Researcher: The target is a carrier domain-containing protein from Streptomycetaceae, possibly just one domain of it. Its site is mostly helical, with leucines bordered by polar and charged residues. The binder is a nanobody, numbered sequentially rather than by an antibody scheme.

Target: MHTIDDFVRLVRDELGMPLEEYQISADLDQLPEWDSLYLLKLVTALEQAAGRSLPVGRLLEARSLGEIYQLAARP

Starting binder: QLQLVESGGGLVQAGGSLRLSCTASGSTGDWGWFRQGPGKEREFVAVINRDGSRSYYVDSVKGRFTISRDNAKNTLYLQMNSLKSEDTAVYYCAALYRRSRRLLLYWGKGTRVTVSS

Predicted complex (target, then binder):
């Protein structure tokens, strides 16, 4: 996972969400149809793309997609 | 405060089966299982929504593990079949619960599963 554009593409492809780039910093509860199952699908896709385990507890407590991106982009 | 207590862990041979249970002190929303292997980060295993109509599994357990819930008993289950040594971990029950505009996690204390070859 190298760029925010790569992240947005992954979210759109894996979750089937019509996501606009400006929605990355929005609160997750303001995204249509967002729920914990979608969040967990995203986490597993990010782990596959990163090739490593991610801190799932912190990812689940994130308030925005931008926070998820920053946690997943860290080495 | 919501309390979660796991049970059913133990030692089992590879290829064997175990059934984990998690009893909640009250109603929960979405419910799931996580696990932490030796020297590893805690990882997602399976989640089931409030009425049990939807579930999602990590690929490594799909087809082998089944999550279910009994809301009358406030109990979550994980049936684990065809166990592998890689499944060795402490298994945690977690309630995923929206309060206000946040998803909150409540964790159990864990139950140990050891799969011997």
């Amino acid at each position: 996972m190298h760029t925010i554009d790569d992240f947005v593409r992954l979210v759109r492809d894996e979750l089937g969400m019509p996501l606009e780039e400006y929605q990355i910093s929005a609160d997750l509860d303001q995204l249509p149809e967002w729920d914990s199952l979608y969040l967990l699908k995203l986490v597993t896709a990010l782990e596959q793309a990163a090739g490593r385990s991610l801190p799932v507890g912190r990812l689940l407590e994130a308030r925005s997609l931008g926070e998820i991106y920053q946690l997943a982009a860290r080495p | 405060q919501l309390q979660l207590v796991e049970s059913g862990g133990g030692l089992v041979q590879a290829g064997g089966s175990l059934r984990l249970s998690c009893t909640a002190s009250g109603s929960t929303g979405d419910w799931g299982w996580f696990r932490q292997g030796p020297g590893k980060e805690r990882e997602f295993v399976a989640v089931i929504n409030r009425d049990g109509s939807r579930s999602y599994y990590v690929d490594s357990v799909k087809g082998r593990f089944t999550i279910s819930r009994d809301n009358a008993k406030n109990t979550l289950y994980l049936q684990m079949n065809s166990l592998k040594s890689e499944d060795t971990a402490v298994y945690y029950c977690a309630a995923l619960y929206r309060r206000s505009r946040r998803l909150l996690l409540y964790w159990g204390k864990g139950t140990r599963v050891t799969v011997s070859s």

Modeller: All the structures and binding outcomes here are computed, and none has been measured.

Researcher: With the start as our baseline, is R98Y/R101G better, worse or the same for binding?

Modeller: Better, by prediction, so it becomes the baseline. Binder Arg98 only grazes target Asp29 and Trp34, whereas Tyr98 hydrogen-bonds to Trp34 and lies against it and target Asp35. Binder Gly101 trades arginine's packing on Asp29 for a backbone hydrogen bond. Either change could supply the gain.

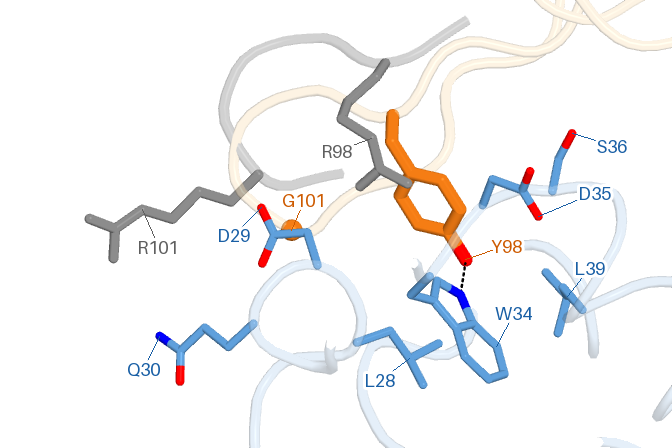
R98Y/R101G near target Asp29, Trp34 and Asp35, with old side chains gray, new ones orange and target residues blue. Each close-up shows one of several predicted models, with close polar atoms joined by dashes; some don't hold up in repeat predictions, and the text doesn't count them.

Researcher: Is binding preserved, improved or reduced following R54N/L96N?

Modeller: Greatly reduced in the prediction. In the baseline, binder Arg54 forms a salt bridge with target Asp35, and binder Leu96 rests on target Ser36. The asparagines remove a charge and a hydrophobic side chain, but the variant has no reliable placement, so its contacts are unknown.

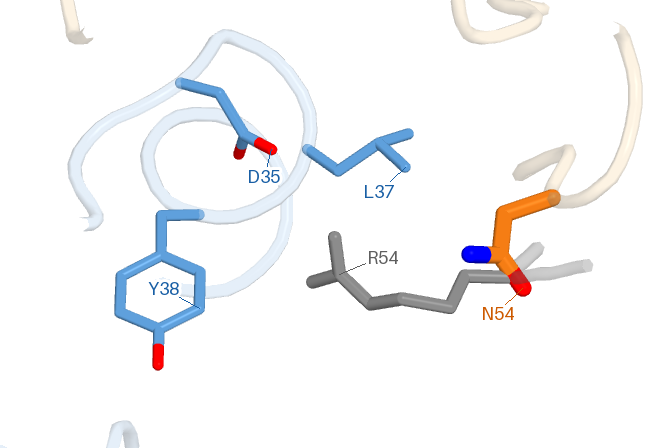
R54N beside target Asp35, Leu37 and Tyr38.

Researcher: What verdict would you give N49I/L96T?

Modeller: Strongly unfavourable; predicted binding goes down. Binder Asn49 normally meets target Leu37, and binder Leu96 meets target Ser36. Both replacements branch close to the backbone and may fit poorly, though the modelled complex is too uncertain to show this.

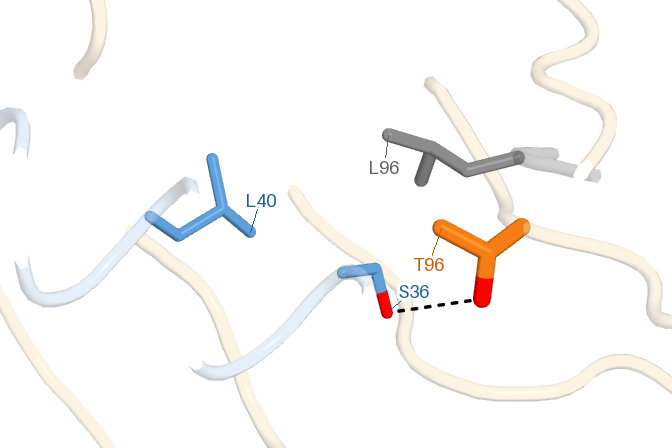
L96T beside target Ser36 and Leu40.

Researcher: Explain what S55T/L105T does to binding.

Modeller: It enhances predicted binding, and both changes carry forward. Binder position 55 only brushes target Leu37 either way. Binder Thr105 loses most of leucine's contact with target Leu60, but binder Leu96 and Trp107 now reach that residue, and binder Leu103 meets target Ser36. The smaller side chain may let its neighbours settle closer.

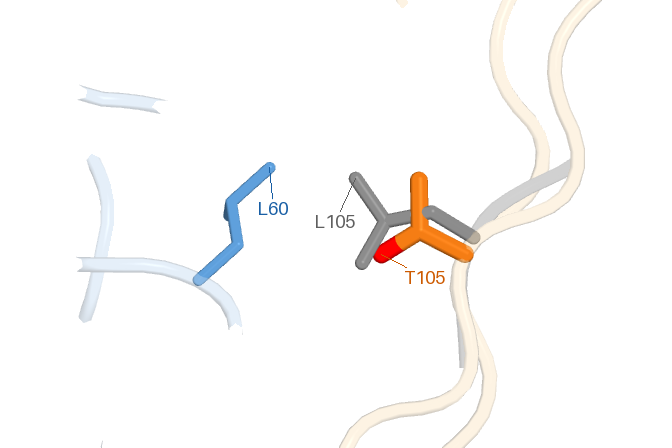
L105T beside target Leu60.

Researcher: Is L96H/Y98W better, worse or the same as this baseline?

Modeller: Far worse, as modelled. Binder His96 keeps leucine's contacts with target Ser36 and Leu60, but is more polar. Binder Trp98 reaches target Leu28 while losing tyrosine's hydrogen bond to target Trp34 and contact with target Asp35. Binder Leu103 also leaves Leu60. Both changes may contribute.

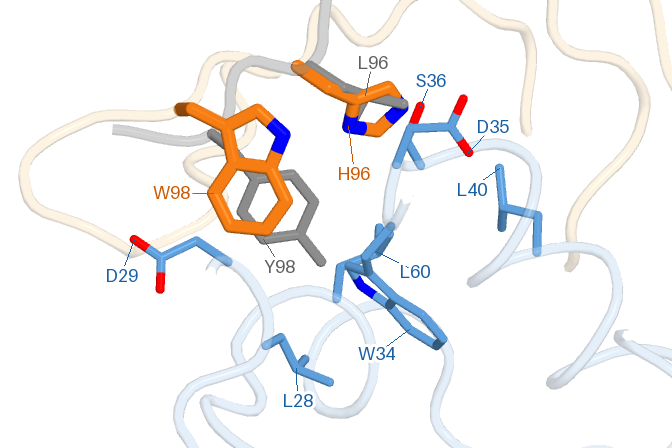
L96H/Y98W among target Leu28, Trp34, Ser36 and Leu60.

Researcher: Does N49I/Y56L preserve, improve or reduce binding?

Modeller: It reduces expected binding. Binder Ile49 still touches target Leu37, although binder Asp30 and Val47 no longer do. Binder Leu56 stays against target Leu40 and Lys41 but lacks tyrosine's reach and hydroxyl, losing the packing and hydrogen bond with target Thr44. That is a plausible cost.

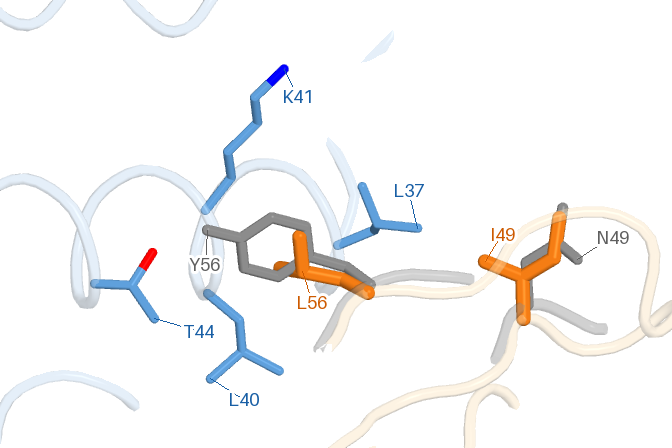
N49I/Y56L near target Leu37, Leu40, Lys41 and Thr44.

Researcher: What is your verdict on W31M/Y97T/T105V?

Modeller: Favourable; computed binding goes up, making this the baseline. Binder positions 31 and 97 have no consistent target contact before or after. Binder Val105 sits against target Leu60, which threonine hardly reaches, while binder Leu96 loses that contact. Swapping a hydroxyl for a methyl should suit a leucine neighbour, but the three effects cannot be separated.

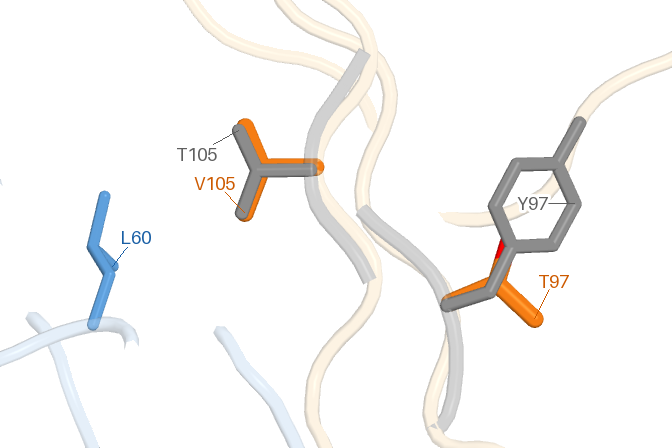
T105V and Y97T, shown with target Leu60.

Researcher: What does R54L/L96Y do to binding?

Modeller: It severely impairs predicted binding, and no dependable arrangement emerges. Leucine cannot reproduce binder Arg54's salt bridge to target Asp35, and tyrosine may be too bulky where binder Leu96 meets target Ser36. These are inferences from the baseline alone.

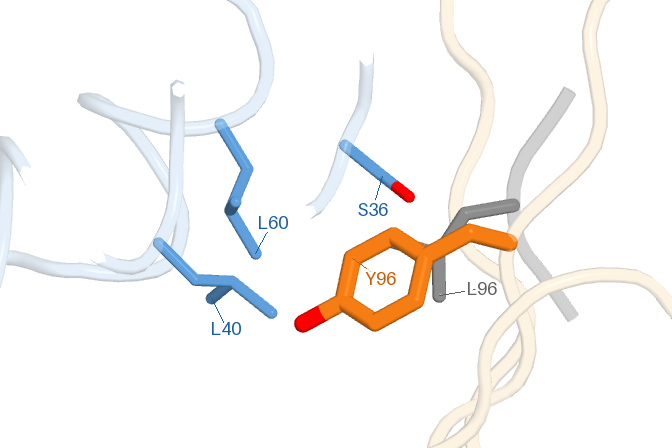
L96Y near target Ser36, Leu40 and Leu60.

Researcher: Does Y98V/G101K bind better, worse or the same?

Modeller: Far worse, by prediction. Binder Val98 has no lasting target contact, giving up tyrosine's packing on target Asp29, Trp34 and Asp35 and its hydrogen bond. Binder Lys101 touches Asp29 but loses glycine's backbone bond, and forms no salt bridge despite its charge.

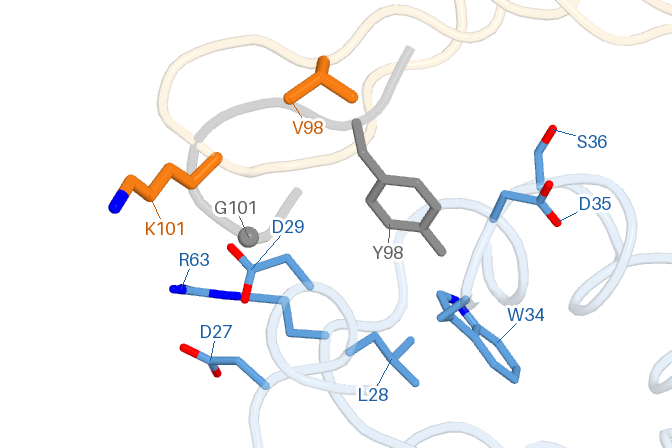
Y98V/G101K near target Asp29, Trp34 and Asp35.

Researcher: Is binding preserved, improved or reduced after D30N/T55S?

Modeller: Reduced, in the model. Binder Asn30 keeps aspartate's hydrogen bond to target Ser36 and contact with target Leu37, while removing a negative charge near target Asp35, which would ordinarily seem helpful. Binder position 55 still only skims Leu37. The contacts do not explain this loss.

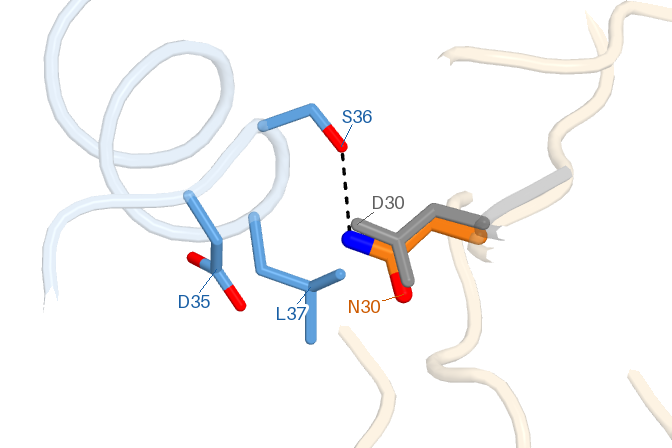
D30N beside target Asp35, Ser36 and Leu37.

Researcher: How would you judge L96T/G101E?

Modeller: Very unfavourable; predicted binding falls steeply. Binder Thr96 scarcely reaches target Ser36. Binder Glu101 loses the backbone bond to target Asp29, whose negative charge may repel it. Hydrogen bonds from binder Tyr98 to target Trp34 and binder Asp59 to target Gln48 also vanish, suggesting a wider shift.

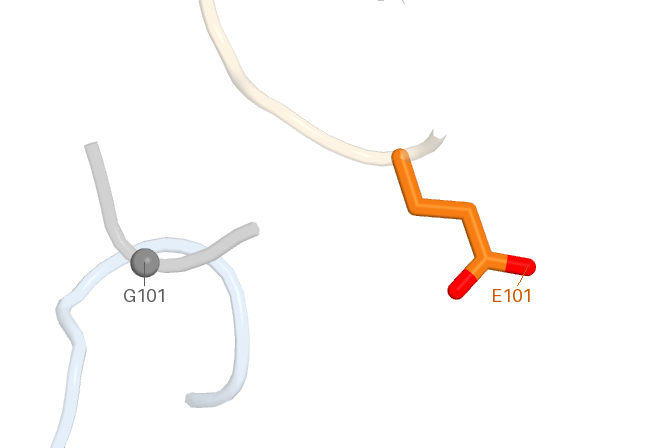
G101E with the old binder laid onto the new pose, and no target residue close enough to draw.

Researcher: Explain how D30Y/G101A affects binding.

Modeller: It greatly impairs modelled binding. Binder Tyr30 gains packing and a hydrogen bond with target Asp35 but loses aspartate's bond to target Ser36. Binder Ala101 loses the backbone bond to target Asp29, and binder Val47 and Asn49 leave target Leu37. The ring may displace its neighbours, or the loop may need glycine's flexibility.

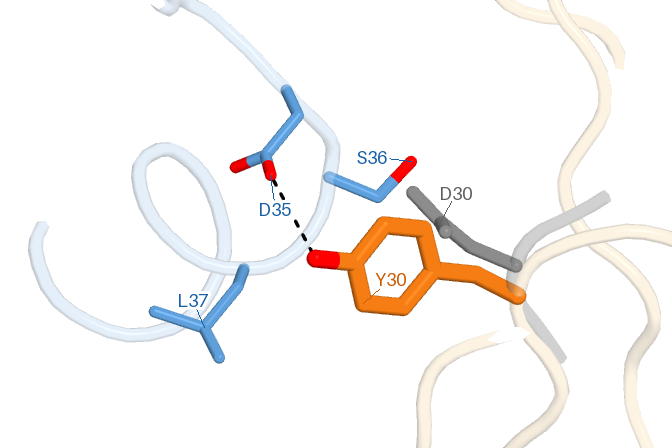
D30Y beside target Asp35, Ser36 and Leu37.

Researcher: Is V47M/Y98L better than the baseline, worse or the same?

Modeller: Predicted to be far worse. Binder Met47 keeps valine's contacts with target Leu37 and Leu40. Binder Leu98, however, holds none of tyrosine's contacts, and the hydrogen bonds from binder Gly101 and Asp59 disappear. Like valine, leucine seems a poor substitute for the ring and hydroxyl at 98.

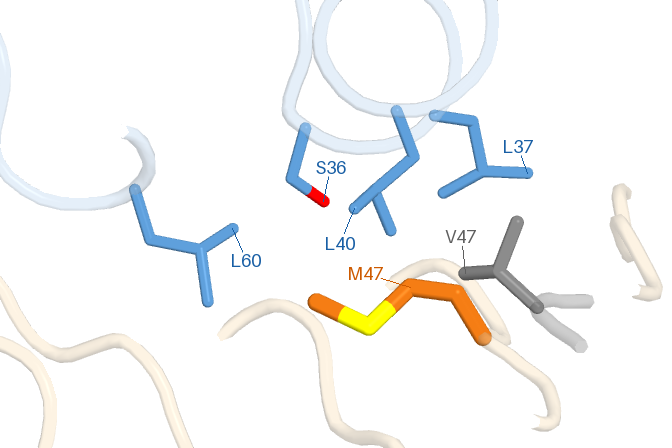
V47M near target Leu37 and Leu40.

Researcher: Following R54G/L103I, is binding preserved, improved or reduced?

Modeller: Sharply reduced, as computed. Binder Gly54 loses the salt bridge to target Asp35 and most contact with target Leu37. Binder Ile103 retains target Ser36 but loses target Leu60, and binder Tyr98's hydrogen bond goes too. Lost charge pairing and looser packing may both matter.

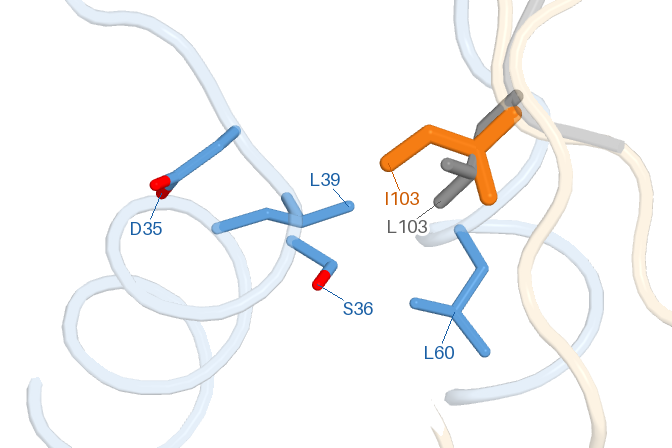
L103I near target Ser36, Leu39 and Leu60.

Researcher: What verdict does Y98W/R102Y get?

Modeller: Unfavourable; expected binding goes down. Binder Tyr102 replaces a positive charge near target Arg63 with packing and a hydrogen bond, which looks useful. But binder Trp98 again gains target Leu28 at the expense of target Asp35 and the bond to target Trp34, perhaps outweighing any benefit.

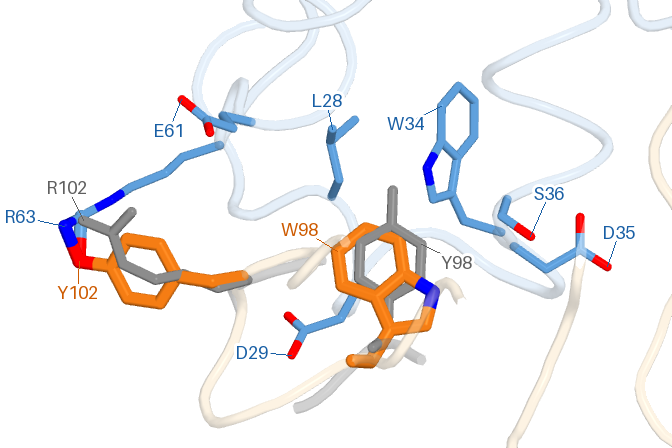
Y98W/R102Y among target Leu28, Trp34, Asp35 and Arg63.

Researcher: Explain the effect of I48W/R54K on binding.

Modeller: It impairs predicted binding. Binder Trp48 loses isoleucine's marginal contact with target Leu37. Binder Lys54 keeps the salt bridge to target Asp35 but no longer lies against Leu37. Charge alone may therefore not replace arginine, though the bulky tryptophan could also be responsible.

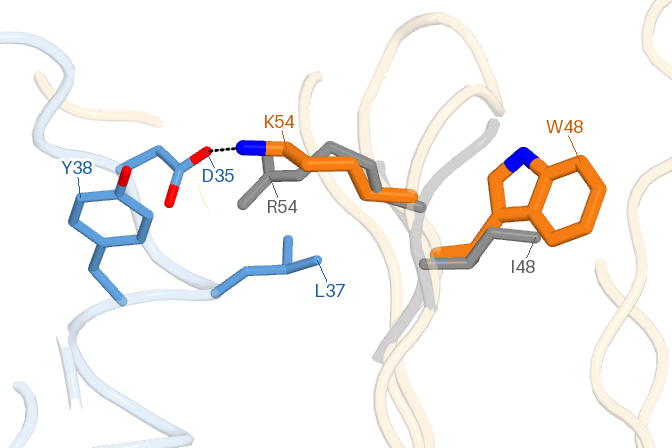
I48W/R54K with target Asp35, Leu37 and Tyr38.

Researcher: Which design is best overall?

Modeller: The one combining W31M/S55T/Y97T/R98Y/R101G/L105V relative to the start. Its predicted binding is far better than the starting design's, and its interface is modelled with confidence.

Final binder: QLQLVESGGGLVQAGGSLRLSCTASGSTGDMGWFRQGPGKEREFVAVINRDGSRTYYVDSVKGRFTISRDNAKNTLYLQMNSLKSEDTAVYYCAALTYRSGRLLVYWGKGTRVTVSS

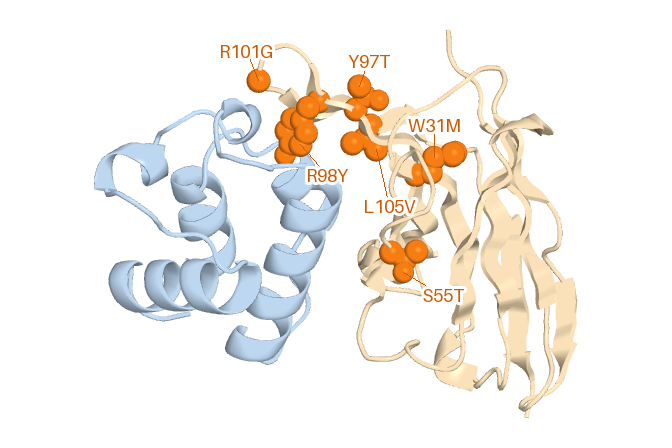
The final complex, with the target pale blue, the binder pale orange and side chains that differ from the start as orange spheres.

Researcher: What does this target want from a binder?

Modeller: The predictions favour hydrophobic cover for its helices. Binder Phe34, Phe44, Val47 and Tyr56 gather on target Leu40, while binder Phe34, Leu103, Val105 and Trp107 cover target Leu60. Leucine appears to suit binder position 96, against target Ser36: every variant replacing it fares far worse.

Around that patch, they favour specific polar partners. Binder Arg54 pairs with target Asp35 while resting on target Leu37, binder Tyr98 offers a ring and a hydrogen bond to target Trp34, and binder Gly101 brings its backbone to target Asp29. Binder Asp30 and Asp59 hydrogen-bond to target Ser36 and Gln48, respectively.

Since the changes come in groups, single-position preferences remain inferences. With that caution, the predictions argue against polar or aromatic residues at binder position 96, shorter side chains at 54 or 56, aliphatic residues or tryptophan at 98, and larger residues at 101. Removing a like-charge pairing, as at binder positions 30 and 102, does not guarantee a better variant.